Biochemist: The target is a DUF192 domain-containing protein from Rhodobacterales, possibly just one domain of it: MPAGLVADPQDPSGKFTTATEIKPIMDATKGSWIAVREFNGQDLLYVTHLWSWRCGLAAMAISINDEPMQNWPLPPCHMKYATPNAILEEDGLPYLTLRLGAVETVVIQVVFDDLTTDAVEFKRGDVLIP

The starting binder is an antibody Fv: VH: EVQLVESGGGLVQPGGSLRLSCAASGFTLSDYIIHWVRQAPGKGLEWVASILPSKGVASYADSVKGRFTISADTSKNTAYLQMNSLRAEDTAVYYCARNSQLLISMGLAYWGQGTLVTVSS VL: DIQMTQSPSSLSASVGDRVTITCRASQSIGIFLAWYQQKPGKAPKLLIYSAKYLQSGVPSRFSGSRSGTDFTLTISSLQPEDFATYYCQQLVKSPNSGPTFGQGTKVEIK

The two are predicted to dock like this:
């Protein structure tokens, strides 16, 4: 192995930090990867669920209303803590704010830590919450 | 300007080894999934291997598993394909390529010029 | 394994023609499909990503669409520079072989 290379992670951690650990959860919860909430005259588009499993993800991306797909940077996996997937204050906010009613369709894509990918397409009514 | 430049191709006997390099410029290689894609003469495109250097993960086509190793040296901003136990069917132009968007395997927007590997007695 | 079947394998067309190339996935790949153009001696050029999104710098006569596992690349009015080989590529759900390409469709001048 050339100097300076990092070997692939091989062992499940038991803390949901690998693709193998999170894929069953992500598959079972596909309808809930995002949520849209109408709040204070605005649309809030949440990705909290994706961030909660981000330690097994390499990337995420979003398209709203068929606009070009854009990366949404994942906050770091907090490997030195007992719960690496926890969302800390320094991670920022797991949502976007848009004008009320602006979110009509959403495509979410993820890349898992094993370089496989998955996606889901939503209409507003599929993910709107109270 | 994003550029990828392959090198290291050449003529090699069956059973031999060769290491291909993919020198990247205009972006930080460790932030992107880097791919090797090959094309045998007169044939279609075949994915070979992928690496995401920032996560230290790689994947391989079944046709090359156990024989080829993809790697990256982030200090040189360069990816490599170590090819061992080469066979005649490995003869191809080898391209390295990068996705159009950061960390998303949605399409290969940037390609090198390719480097020819010929495996022949 | 996910097989990508392109059709036709070749076609002849005239400048100005509407050209349609299809790619069928053997199982669901969602929107994870890209289209490429390749001219002899050149690297492939990305045209469409995620089934329908036009890559920057690609002319608007190119478009992509999806119906279930069937994907279509359309050239609305063929130009002289569009005579090339076109490939689809699936970008997800690679159980043993990673992102795979269709076999290609050669578009030739009639």
């Amino acid at each position: 192995m050339p100097a300076g290379l990092v070997a692939d992670p091989q062992d499940p951690s038991g803390k949901f930090t690998t693709a193998t650990e999170i894929k069953p959860i992500m598959d079972a919860t596909k309808g809930s990867w995002i949520a849209v909430r109408e709040f204070n005259g605005q649309d809030l588009l949440y990705v909290t669920h994706l961030w909660s499993w981000r330690c097994g993800l390499a990337a995420m991306a979003i398209s709203i209303n068929d606009e070009p797909m854009q990366n949404w940077p994942l906050p770091p996996c907090h490997m030195k803590y007992a719960t690496p997937n926890a969302i800390l204050e320094e991670d920022g906010l797991p949502y976007l704010t848009l004008r009320l009613g602006a979110v009509e369709t959403v495509v979410i894509q993820v890349v898992f830590d094993d370089l496989t990918t998955d996606a889901v397409e939503f209409k507003r009514g599929d993910v709107l919450i109270p | 300007e994003v550029q990828l430049v392959e090198s290291g191709g050449g003529l090699v006997q069956p059973g031999g080894s060769l290491r291909l390099s993919c020198a990247a410029s205009g972006f930080t290689l460790s932030d992107y999934i880097i791919h090797w894609v090959r094309q045998a003469p007169g044939k279609g495109l075949e994915w070979v291997a992928s690496i995401l250097p920032s996560k230290g993960v790689a994947s391989y086509a079944d046709s090359v598993k156990g024989r080829f190793t993809i790697s990256a040296d982030t200090s040189k901003n360069t990816a490599y394909l170590q090819m061992n136990s080469l066979r005649a069917e490995d003869t191809a132009v080898y391209y390295c390529a990068r996705n159009s968007q950061l960390l998303i395997s949605m399409g290969l927007a940037y390609w090198g010029q390719g480097t020819l590997v010929t495996v022949s007695s | 394994d996910i097989q990508m079947t392109q059709s036709p394998s070749s076609l002849s067309a005239s400048v100005g023609d509407r050209v349609t190339i299809t790619c069928r996935a053997s199982q669901s790949i969602g929107i994870f499909l890209a289209w490429y153009q390749q001219k002899p001696g050149k690297a492939p050029k990305l045209l469409i990503y995620s089934a329908k999104y036009l890559q920057s710098g690609v002319p608007s006569r190119f478009s992509g669409s999806r119906s279930g596992t069937d994907f279509t690349l359309t050239i609305s009015s063929l130009q002289p520079e569009d005579f090339a080989t076109y490939y689809c590529q699936q970008l997800v759900k690679s159980p043993n072989s990673g992102p795979t390409f269709g076999q290609g469709t050669k578009v030739e001048i009639k």

Where does it sit?

Structural biologist: On a set of target strands and their neighboring loops. VH covers L115 and reaches D113 and A59, while VL lies across V107, Q109 and A119 and forms salt bridges with D66, D118 and E121. Numbering is sequential along each chain; binder residues carry VH or VL, and the rest are the target's. All structures and effects here come from computed comparisons of predicted complexes, not from measurement.

Biochemist: Do VH Q101L, VL F32N and VL Y49M give better affinity than the starting design?

Structural biologist: No, poorer predicted affinity. VH Q101 originally hydrogen-bonds to the M69 backbone, VL F32 rests on Q109 and A119, and VL Y49 grazes P68. The mutant has no reliable pose, so I can only suggest that losing a polar anchor and an aromatic surface hurts.

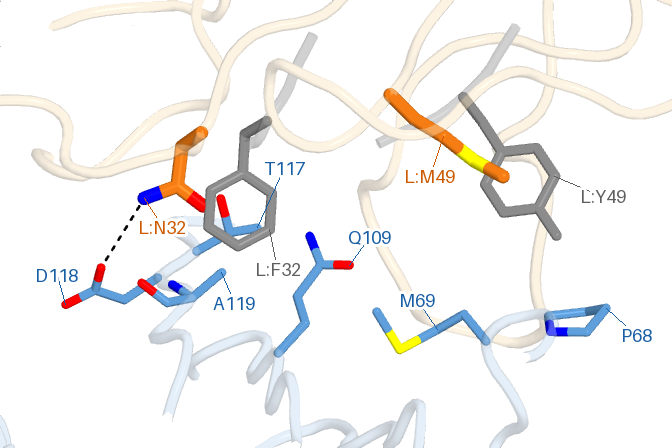
VL F32N and VL Y49M near P68, Q109 and A119, with old side chains gray, new ones orange and target residues blue. Dashes in these pictures mark polar contacts in a single prediction; the text counts only contacts that most of the models share.

Biochemist: What is your estimate for VH I33T, VH S59R and VH L103W?

Structural biologist: They weaken binding greatly, by this estimate, again without a trustworthy pose. Threonine offers L115 less hydrocarbon than VH I33 does, and tryptophan may be too bulky where VH L103 meets A59. VH S59 only skims L115.

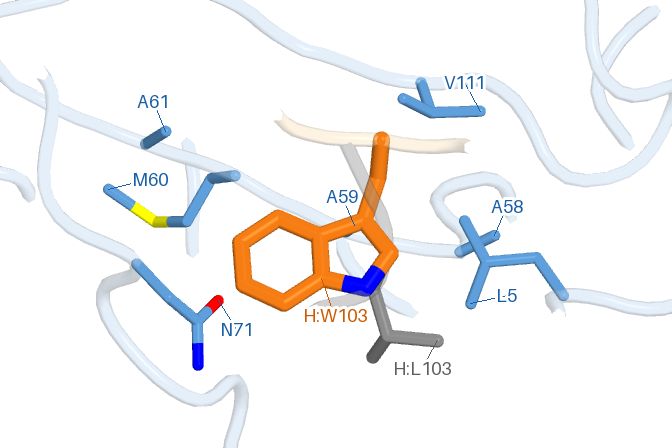
VH L103W beside A59, A61 and V111.

Biochemist: Are VH A58T, VH I104L and VL G30V expected to enhance or reduce affinity?

Structural biologist: Expected to enhance it, so this becomes the incumbent. VL V30 covers V107, A119 and E121, where glycine had no steady contact, and VL F32 gains M69. That added packing plausibly outweighs two lost hydrogen bonds and VH residue 104 leaving A59, M60 and A61. VH T58 stays peripheral.

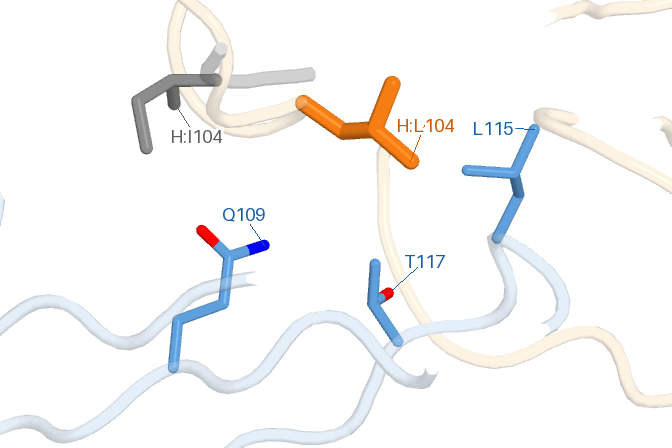
VH I104L near Q109, L115 and T117, with the old binder laid onto the new pose.

Biochemist: Do VH I33E, VL L91Q and VL V92Y improve on that incumbent?

Structural biologist: No, predicted affinity is poorer. VH E33 gives up L115, VL Q91 makes no steady contact, and VL Y92 only brushes D118, which valine lay against. The pose shifts and the D113 salt bridge breaks. A carboxylate seems a poor partner for L115.

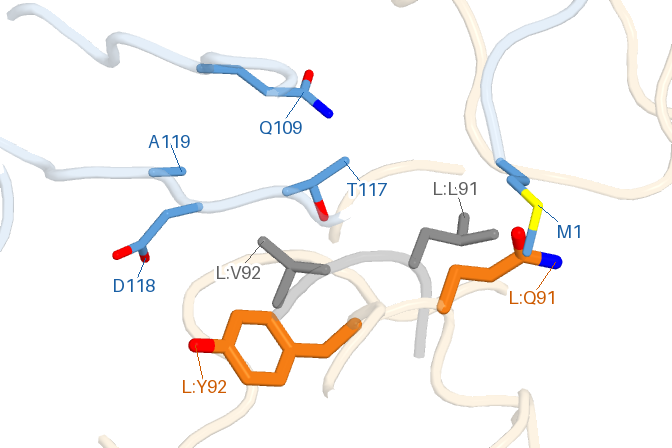
VL V92Y and VL L91Q near Q109, T117 and D118.

Biochemist: How would you estimate VH I51V, VL I31H and VL V92I?

Structural biologist: They weaken binding, by this estimate. VH V51 and VL I92 keep their predecessors' contacts. VL H31 holds M69 but loses V107, suggesting that the more polar ring suits this hydrophobic pair less than isoleucine.

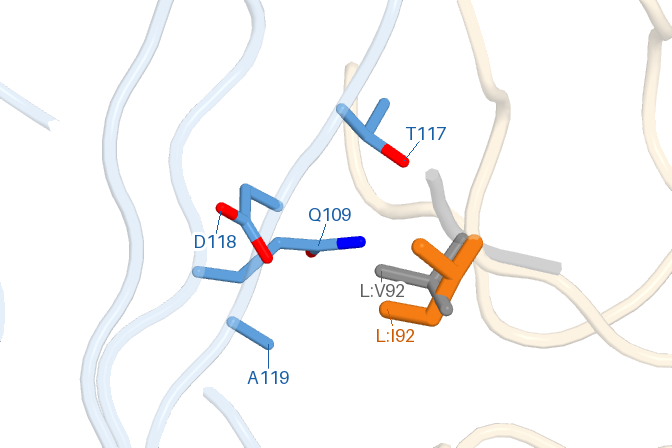
VL V92I beside T117 and D118.

Biochemist: What do you expect from VH K55R, VH V57A and VH L103A?

Structural biologist: Enhanced affinity in the model, and all three carry forward. VH R55 keeps the D113 salt bridge and adds a hydrogen bond to the L57 backbone, as its several donors allow. VH A57 still meets L115. VH A103 loosens its hold on A59, but may let its loop settle: VH L102 takes over there, and the VH L104 and VH S105 backbones bond to Q109.

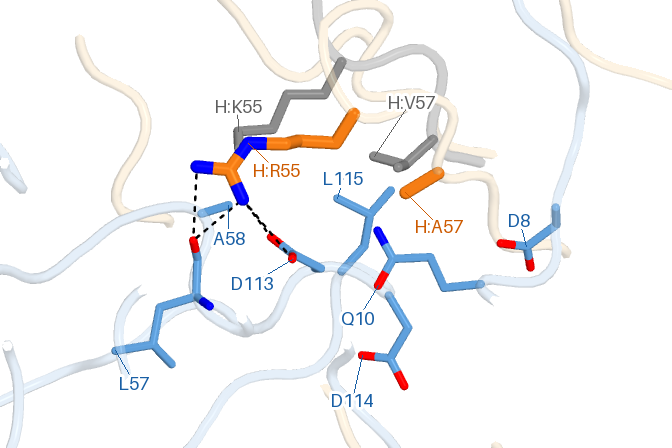
VH K55R and VH V57A near L57, D113 and L115.

Biochemist: Is affinity better with VH L52V, VH S59R and VL Y53N?

Structural biologist: No, the prediction is poorer. VH V52 keeps L115 and VH R59 reaches it, but VH I33 loses it. VL N53 gives up tyrosine's hydrogen bond to the D66 backbone and most of its packing on E67 and P68, probably for lack of reach.

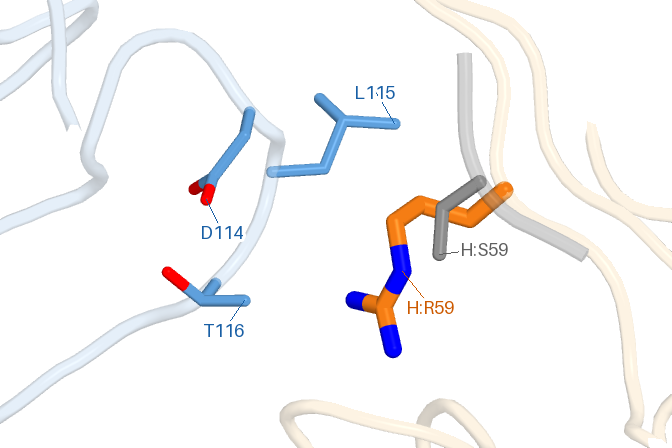
VH S59R beside D114, L115 and T116.

Biochemist: Do VL V92L, VL K93N and VL P95D strengthen, weaken or preserve binding?

Structural biologist: Strengthen it, by this estimate, giving a new incumbent. VL L92 now lies against D118 and hydrogen-bonds through its backbone to T117. VL N93 keeps lysine's backbone pairing with T117 and adds a bond to the L115 backbone. VL N96 gains T116, while VL D95 has no steady partner. Tighter pairing along this strand seems to outweigh two lost VH bonds to Q109.

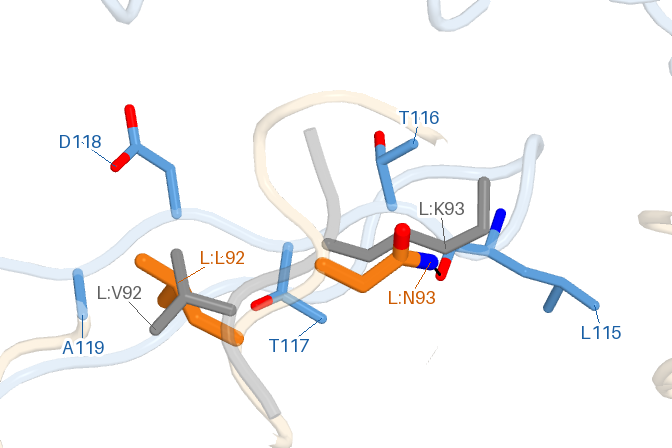
VL K93N and VL V92L alongside L115, T117 and D118.

Biochemist: Should VH L102V, VH S105P and VH M106Y enhance or reduce affinity?

Structural biologist: Expected to do neither, so the incumbent stays. VH Y106 keeps methionine's contact with M69 and adds a hydrogen bond to Q109. VH V102 loses a faint touch on N71, and VH P105 remains marginal. The extra bond brings no evident net gain.

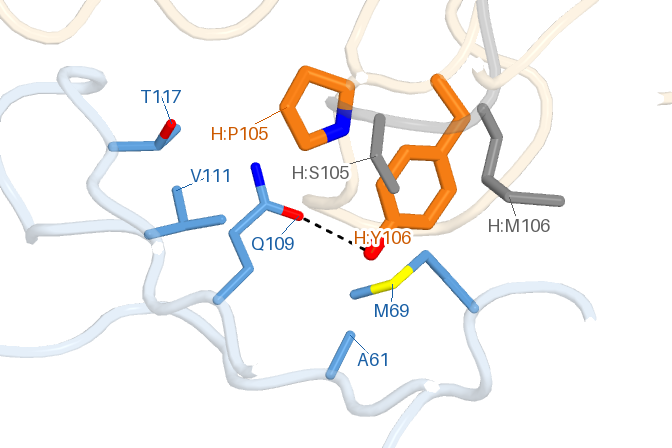
VH M106Y and VH S105P near M69, Q109 and V111.

Biochemist: Do VL F32L, VL L91M and VL L92E give better affinity?

Structural biologist: No, poorer in the model. VL L32 loses M69 and V107, and VL M91 changes little. VL E92 puts a negative charge beside D118, and the backbone pairing with T117 disappears. Both reduced packing and repulsion could contribute.

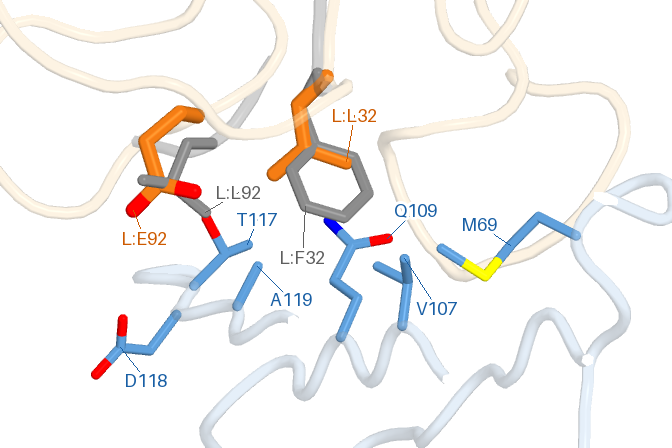
VL F32L and VL L92E near M69, V107 and D118.

Biochemist: Your estimate for VL I31M, VL L92S and VL N96F?

Structural biologist: Much weaker binding, by this estimate. VL M31 keeps V107 but loses M69. VL S92 loses D118 and the T117 hydrogen bonds, so leucine's side chain may help position the backbone. VL F96 adds D114 to its T116 contact, apparently without compensating.

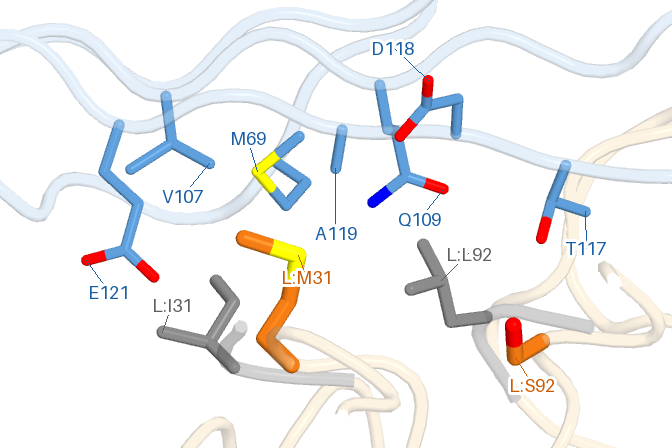
VL I31M and VL L92S near M69, V107 and T117.

Biochemist: What is expected of VH A57K, VL F32P and VL S94D?

Structural biologist: A large predicted reduction in affinity. VH K57 keeps L115 and reaches D113, and VL D94 is as peripheral as serine. VL P32, the likeliest cause, retains only a glancing contact with Q109 where phenylalanine spanned M69, V107, Q109 and A119. VL L92 also loses a bond to T117.

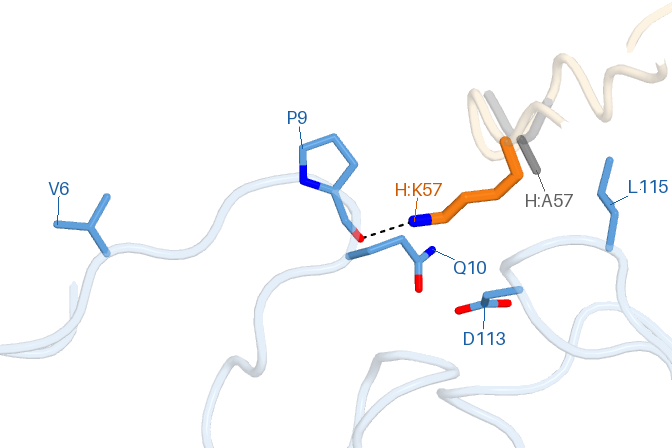
VH A57K near D113 and L115.

Biochemist: Do VH Q101S, VL F32S and VL N96T beat the incumbent?

Structural biologist: No, modelled affinity is poorer. VH S101 loses a faint M69 contact, VL S32 only skims Q109 and A119, and VL T96 loosens from T116. The pose shifts, perhaps because serine cannot fill the space the ring leaves.

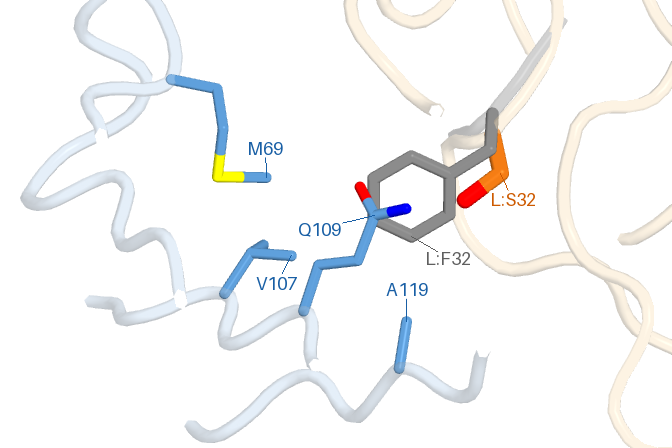
VL F32S facing M69, V107, Q109 and A119.

Biochemist: How do you estimate VH L52K, VH G56K and VH S105N?

Structural biologist: They weaken binding sharply, by this estimate. VH K52 trades L115 for A58, VH K56 presses on V6, which glycine only grazed, and VH N105 loses its light touch on Q109. Uncovering L115 and setting charges against nonpolar residues both look costly.

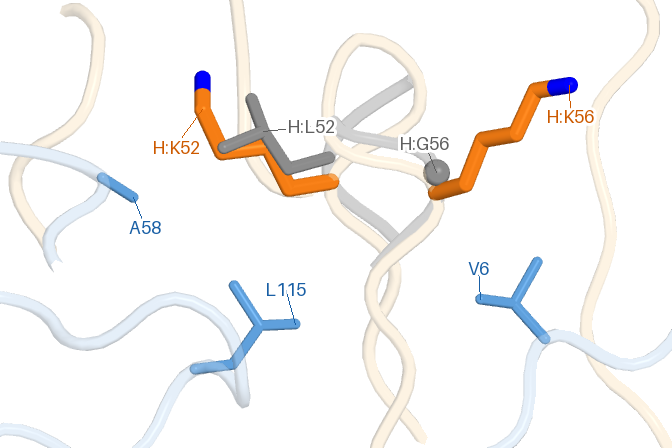
VH G56K and VH L52K near V6, A58 and L115.

Biochemist: Are VH R55N, VH A103S and VL F32I expected to enhance affinity?

Structural biologist: Expected to reduce it. VH N55 bonds to the D113 backbone, but, being short and neutral, forfeits the salt bridge and the L57 bond. VL I32 keeps only A119. VH S103, like alanine, makes little contact.

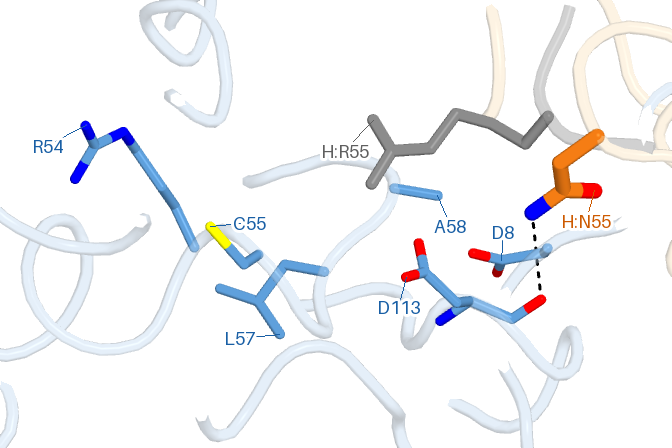
VH R55N near L57, A58 and D113.

Biochemist: Is affinity better with VH I33F, VL F32S and VL N96T?

Structural biologist: No, it is predicted to be far poorer. VH F33 keeps L115 and adds V111, but VL S32 swaps broad packing for a hydrogen bond to Q109, and VL T96 loses T116. The same VL pair fared less badly with VH Q101S, so VH F33 may be unhelpful, though its contacts don't show why.

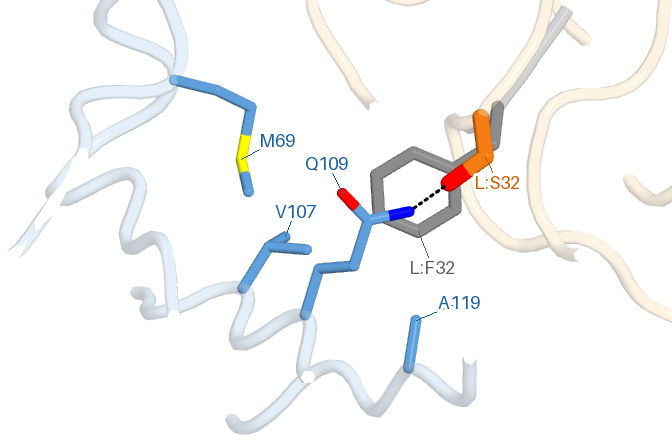
VL F32S near M69, V107, Q109 and A119.

Biochemist: What is your estimate for VH A103G, VH M106Y and VL K52W?

Structural biologist: They preserve binding, by this estimate, and are not carried forward. VH Y106 keeps M69 and gains hydrogen bonds to N71, while VH G103 stays marginal. VL W52 loses the D66 salt bridge, so gain and loss may cancel.

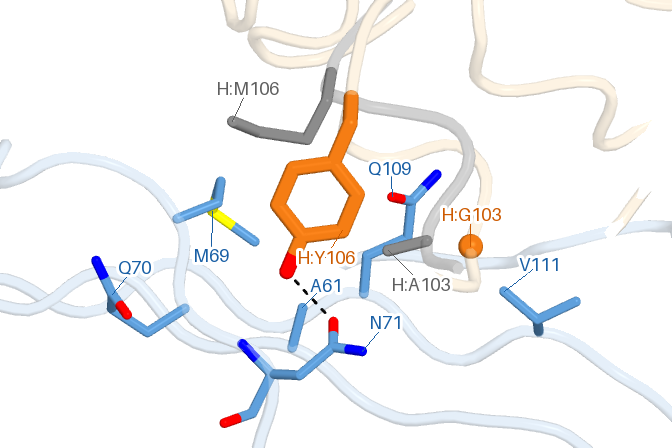
VH M106Y and VH A103G near M69, N71 and V111.

Biochemist: Which design is best overall?

Structural biologist: The one combining VH K55R, V57A, A58T, L103A and I104L with VL G30V, V92L, K93N and P95D. Its interface is confidently modelled, and its predicted binding is far better than the start's: VH: EVQLVESGGGLVQPGGSLRLSCAASGFTLSDYIIHWVRQAPGKGLEWVASILPSRGATSYADSVKGRFTISADTSKNTAYLQMNSLRAEDTAVYYCARNSQLALSMGLAYWGQGTLVTVSS VL: DIQMTQSPSSLSASVGDRVTITCRASQSIVIFLAWYQQKPGKAPKLLIYSAKYLQSGVPSRFSGSRSGTDFTLTISSLQPEDFATYYCQQLLNSDNSGPTFGQGTKVEIK

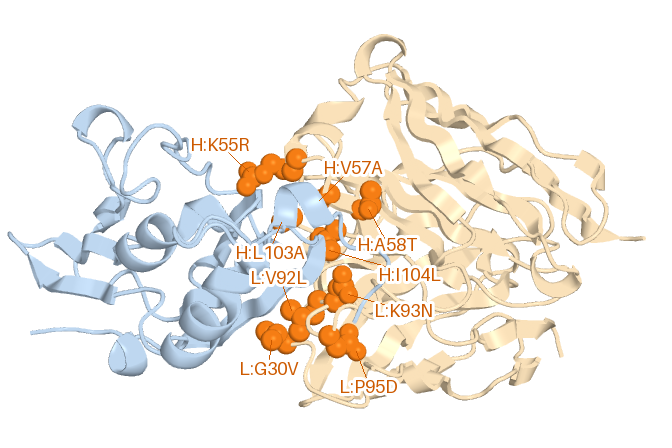
The final complex, target pale blue and binder pale orange, with side chains that differ from the start as orange spheres.

Biochemist: So what does this target want from a binder?

Structural biologist: Mutations came in groups, so individual credit is inferred. The predictions favor hydrophobic cover for two patches. L115 takes aliphatic side chains from VH I33, VH L52 and VH A57. The surface around M69, V107 and A119 takes VL V30, VL I31 and especially the ring of VL F32; every design replacing that ring fares worse.

Between those patches, the predictions favor VL L92 and VL N93 pairing with the T117 backbone. Around the rim, they favor positive charges facing acids, with VH R55 at D113, VL K52 at D66 and VL R66 at E121, plus VL Y53 against P68. VH position 103 does well small, and VH position 106 seems to accept methionine or tyrosine.

They disfavor polar or charged replacements over the hydrophobic patches, an acid beside D118, and trading broad packing for a lone hydrogen bond.